# Shaping a nanobody interface for GloC

The target was hydroxyacylglutathione hydrolase GloC from Clostridiaceae, and the sequence used may represent one domain of it. Its site consisted mostly of loops, where aromatic side chains and a methionine lay among charged residues and exposed backbone groups.

Target sequence: MKMSVIQAGAYMTNCYMIIDENTNESIVIDPGDAPDALLKAFKATKTKLSFILLTHGHADHTAAVSEFKKEFGVDVYMNEDDSKLINSGEYMFGTTSENATKCVSDGDELQFGDIKIKCIKTPGHTPGGMCYLIGNCLFSGDTLFNSSIGRTDFPGGNFQTLIDAIKNKLMKLDENIVVYPGHGEKTTIGYEKTHNPFI

Starting nanobody: EVQLVESGGGLVQAGGSLRLSCAASGFTVRSFFMGWYRQAPGKQRVVVASIDFGGKTKYPDSVKGRFTISRDNAKNTVYLQMNSLKPEDTAVYYCAKIVLSRPGKEHWGQGTQVTVSS

All structures and outcomes here were computed, and none was checked by experiment. Residues are numbered sequentially along each chain, without an antibody numbering scheme. Each trial edited the template, meaning the best nanobody so far.

## CDR3 and its CDR1 neighbors

Trial 1 made the CDR3 edits I98L and P103A. The backbone of I98 had hydrogen-bonded to target Y11, while P103 rested against target R151 and F198. The variant ranked lower and was set aside. It could not be placed reliably on the target. Losing proline may have loosened the loop, but the two effects were not separated.

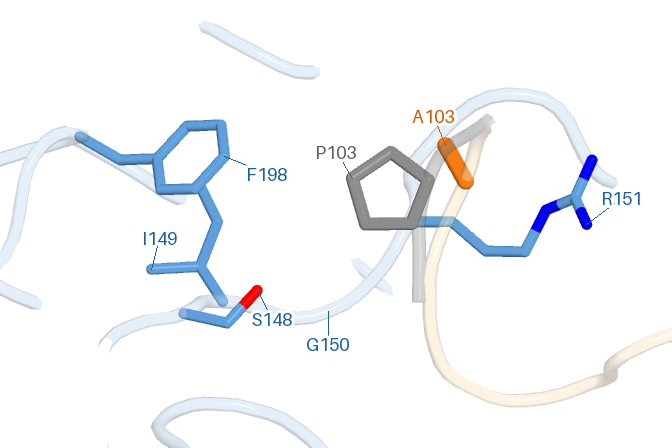
P103A near target R151 and F198, with the old side chain in gray, the new one in orange and target residues in blue. These views use one predicted model apiece and draw its polar contacts as dashes; a bond that most other predictions lack is treated as absent in the text.

Trial 2 made R102S, replacing a CDR3 arginine that lay against target F145. The modelled interface deteriorated, and the template was retained. No dependable pose emerged, though serine plausibly offered the aromatic ring too little surface.

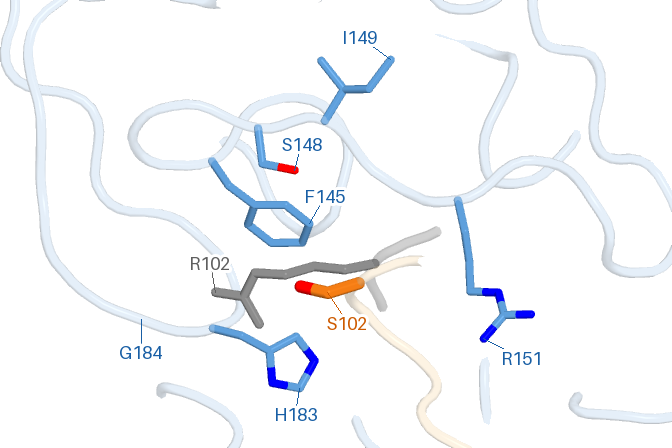
R102S beside target F145, S148 and H183.

Trial 3 combined F33R in CDR1 with S101T in CDR3. F33 had touched target Y11, A59 and M92, with a backbone hydrogen bond to Y11. S101 had met target F145 and H183 and bonded backbone to backbone with R151. This was a far poorer predicted binder, and it was dropped. Its placement was uncertain. A charge in the nonpolar surroundings of position 33 may have been costly, although neither edit was tested alone.

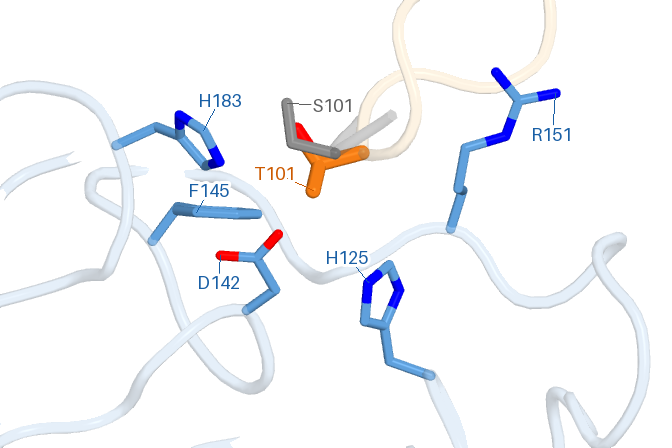
S101T near target F145, R151 and H183, with the variant laid onto the template's pose.

In trial 4, R102D put aspartate in place of the arginine contacting target F145. The edit was computed to be unfavorable and was not kept. The model settled on no clear arrangement, but a short carboxylate side chain would probably cover a phenyl ring poorly.

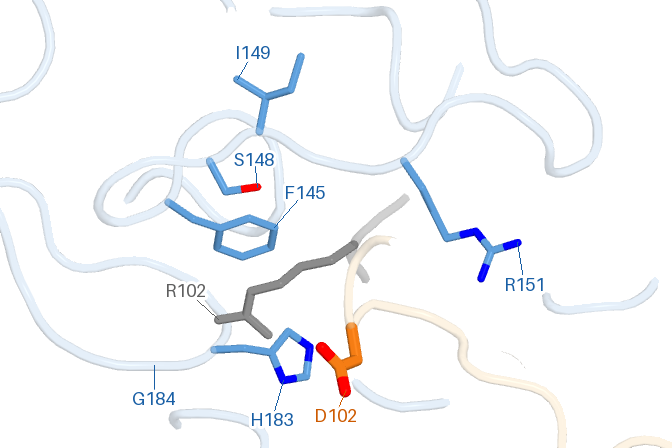
R102D with target F145, R151 and H183.

## The surface around target Y11

Trial 5 brought together F32I, F33L and S101G. In CDR1, F32 had touched target A10 and Y11, and F33 target Y11, A59 and M92. S101 had engaged target F145, R151 and H183. The combination ranked lower, leaving the template unchanged. Without a trustworthy pose, extra flexibility from glycine and an altered CDR1 fit both remained possible causes.

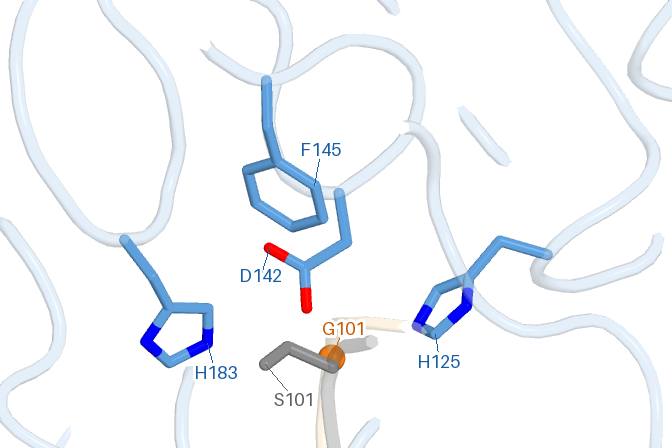
S101G among target H125, D142, F145 and H183.

Trial 6 applied F32L and F33M to the same two phenylalanines beside target Y11. The ranking hardly moved, and the edits were not adopted. L32 preserved the old contacts, while M33 kept the backbone bond and touched target Y91, M92 and F154. CDR2 gained contacts as CDR3 lost some, perhaps balancing out. Aromatic rings appeared dispensable at these two positions.

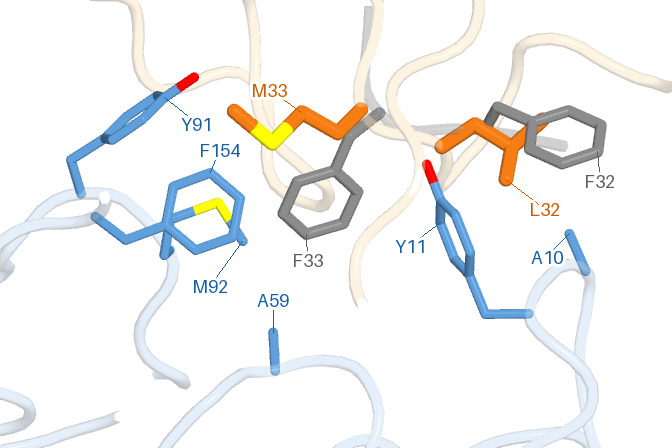
F32L and F33M near target A10, Y11, Y91 and M92.

Trial 7 paired F33Q with the CDR2 edit F53Y. Both old rings had leaned on target Y11, with F33 also reaching target A59 and M92, and F53 target D33. The pair was predicted to destabilize the complex greatly and was discarded. Its contacts could not be assigned. Both edits added polar groups, which may have lacked partners to compensate for shedding water.

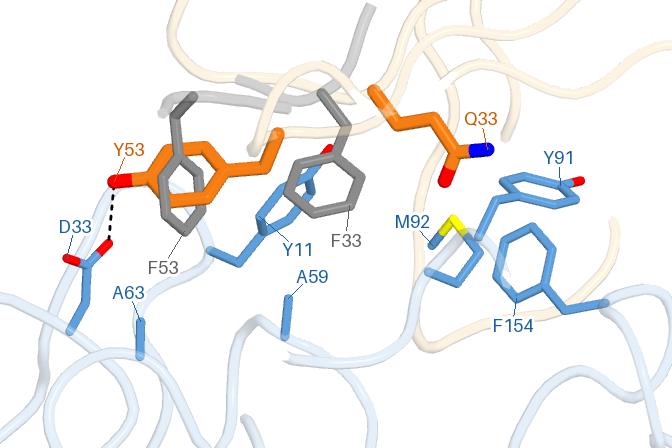
F33Q and F53Y around target Y11, D33, A59 and M92.

## CDR2 and the facing helices and loop

Trial 8 introduced G54R at a CDR2 glycine that had no consistent contact with the target. The modelled interface improved, and this variant became the template. R54 formed salt bridges with target E67 and E98, lay against A63 and hydrogen-bonded to its backbone. Binder K56 also picked up target T95. The long, positive side chain probably helped by reaching acidic groups inaccessible to glycine.

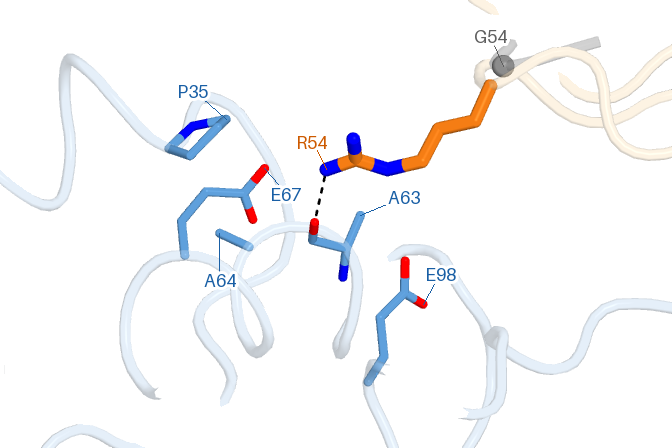
G54R with target A63, E67 and E98.

Trial 9 made K56R and K58H in CDR2, along with I98L. K56 had touched target T95. K58 had lain along target G89, E90 and Y91, bonding to the backbones of E90 and F93. I98 had contacted target M92 and F154 besides bonding to Y11. The result was a better predicted binder, so all three edits were carried forward.

R56 kept target T95 and now bonded to the F93 backbone, while binder H58 touched only target Y91. L98 retained target Y11 and M92. Elsewhere, binder L100 reached the target's own H58, and R54 lost its bridge to target E67. Arginine's hydrogen-bond donors may have suited the exposed loop backbone, but no single edit could be credited.

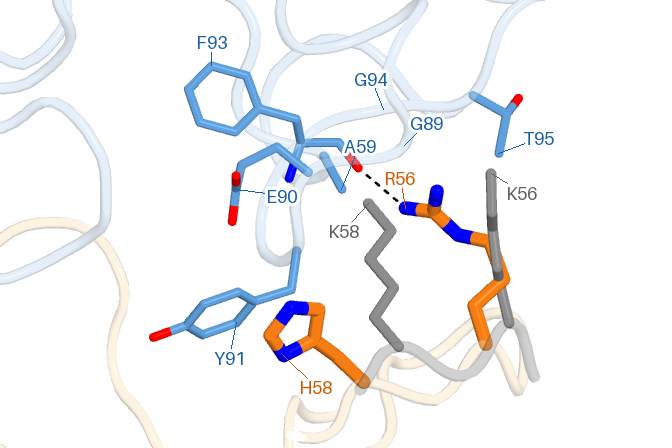
K56R and K58H along target E90, Y91, F93 and T95.

## CDR1 and CDR3, from target Y11 to R151

Trial 10 tested S31T, at a CDR1 serine that only grazed target A10 and Y11. The variant ranked about level with the template, which stayed in place. Threonine made the same marginal contacts, so its extra methyl group apparently found little to do.

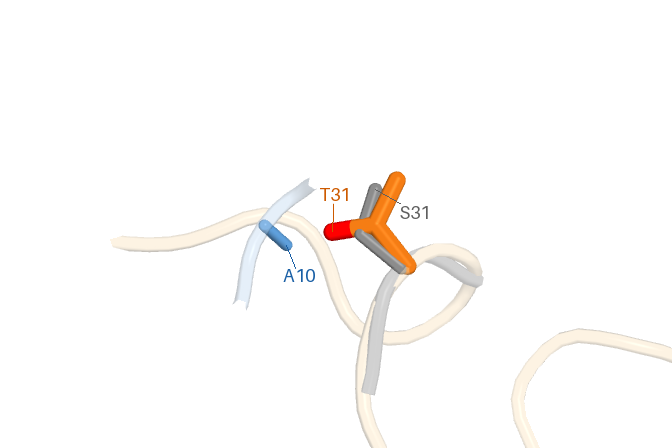
S31T beside target A10.

Trial 11 joined F33P with L98E. Both old residues had made backbone hydrogen bonds to target Y11 and touched M92, and F33 had also met target A59. The modelled interface deteriorated sharply, and neither edit was kept. P33 still touched target Y11 and M92, and binder E98 gained a salt bridge to target R151, but both backbone bonds disappeared. Proline has no amide hydrogen to donate, and glutamate removed a nonpolar contact. Such losses probably outweighed the bridge and the new bonds from binder S31 and D52.

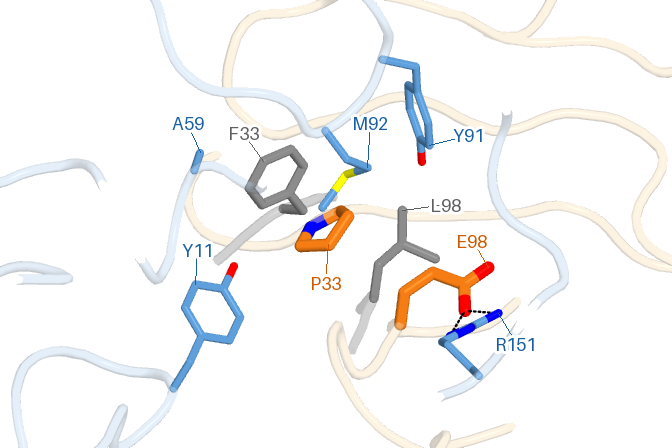
F33P and L98E near target Y11, M92 and R151.

Trial 12 combined R56P, L98G and P103E. R56 had engaged target F93 and T95, L98 target Y11 and M92, and P103 target R151 and F198. Ranking far lower, the variant was abandoned. No reliable binding geometry was found. Changing proline and glycine content may have disturbed both loops while removing useful side chains.

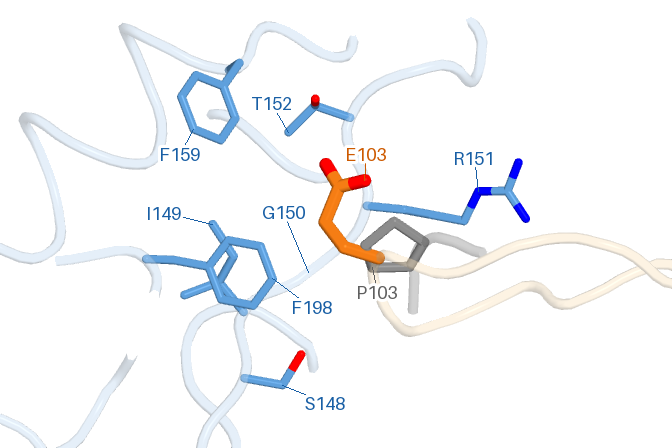
P103E with target R151, F159 and F198.

Trial 13 made S101T and R102I. Both old residues had contacted target F145 and H183, and S101 had shared a backbone bond with target R151. Predicted binding was essentially unchanged, so the template stood. T101 kept only target H183, and I102 merely brushed target R151. Among other shifts, binder R54 switched its salt bridge from target E98 to E67. The contacts did not explain why these losses were tolerated.

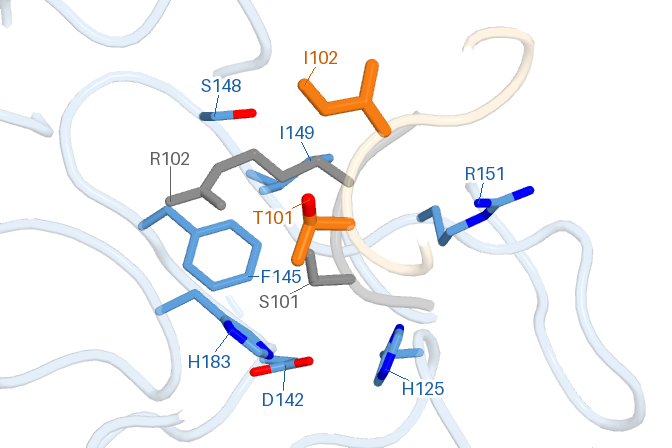
S101T and R102I among target F145, R151 and H183.

Trial 14 paired F33A with the CDR3 edit V99S. F33 had covered target Y11, A59 and M92 and bonded to Y11, while the backbone of V99 bonded to target R151. Together the edits were predicted to stabilize the complex, and both entered the template. The backbone bonds survived, and A33 still touched target M92. Binder S50 and D52 gained hydrogen bonds to target Y91 and the M92 backbone, respectively, although contacts with target A63 and H58 were lost. The smaller alanine may have let CDR2 settle closer, but its effect was not isolated from that of serine.

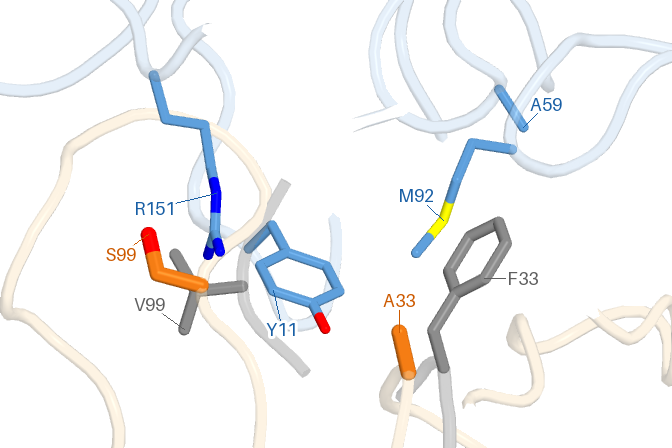
F33A and V99S with target Y11, A59, M92 and R151.

In trial 15, E106D shortened a CDR3 glutamate that formed a salt bridge with target R151. The edit was computed to be favorable and was kept. D106 maintained the bridge, and binder S50 now also nestled against target Y91. Aspartate may have held the same charge pair with less flexibility to give up.

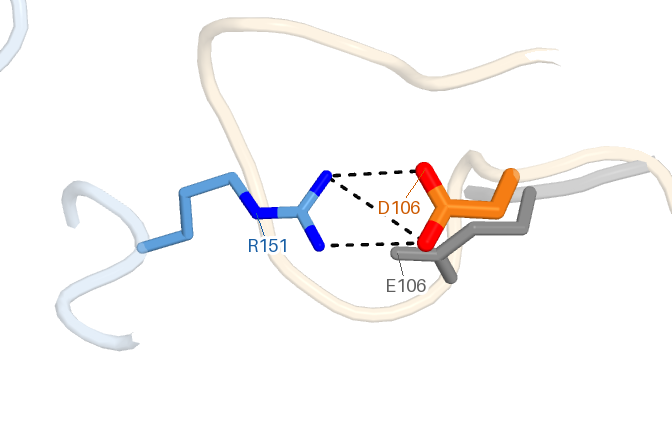
E106D beside target R151.

## The interface as a whole

The best design came from trial 15 and ranked far higher than the start, with a confidently predicted interface. It carried F33A, G54R, K56R, K58H, I98L, V99S and E106D.

Final nanobody: EVQLVESGGGLVQAGGSLRLSCAASGFTVRSFAMGWYRQAPGKQRVVVASIDFRGRTHYPDSVKGRFTISRDNAKNTVYLQMNSLKPEDTAVYYCAKLSLSRPGKDHWGQGTQVTVSS

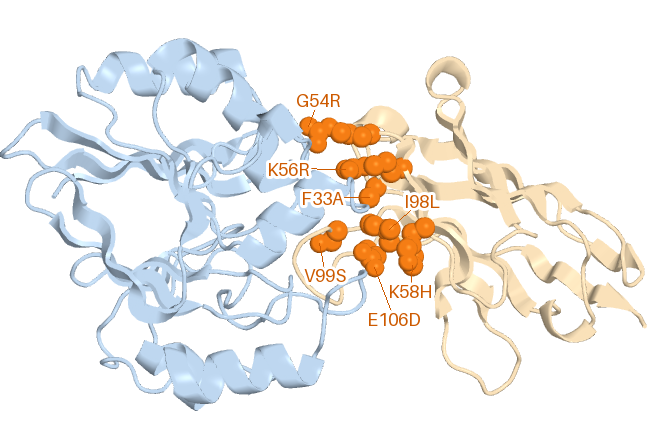
The final complex, with the target in pale blue, the binder in pale orange and side chains that differ from the start as orange spheres.

The predictions favored a binder that held target Y11 through the backbones of positions 33 and 98, with nonpolar side chains at both. Alanine sufficed at 33, while binder F32, F53 and L100 supplied hydrophobic surface around that tyrosine. In CDR2, they favored arginine at 54 facing the target's glutamates, and polar side chains at 50, 52 and 56 that could hydrogen-bond to the target loop from G89 to F93.

In CDR3, the preferred arrangement surrounded target R151 with backbone bonds from 99 and 101, proline at 103 and a short acid at 106. The predictions argued against serine or aspartate at 102. Less certainly, because these edits came in combinations, they also discouraged polar residues or proline at 33, glutamate or glycine at 98, proline at 56 and replacement of P103.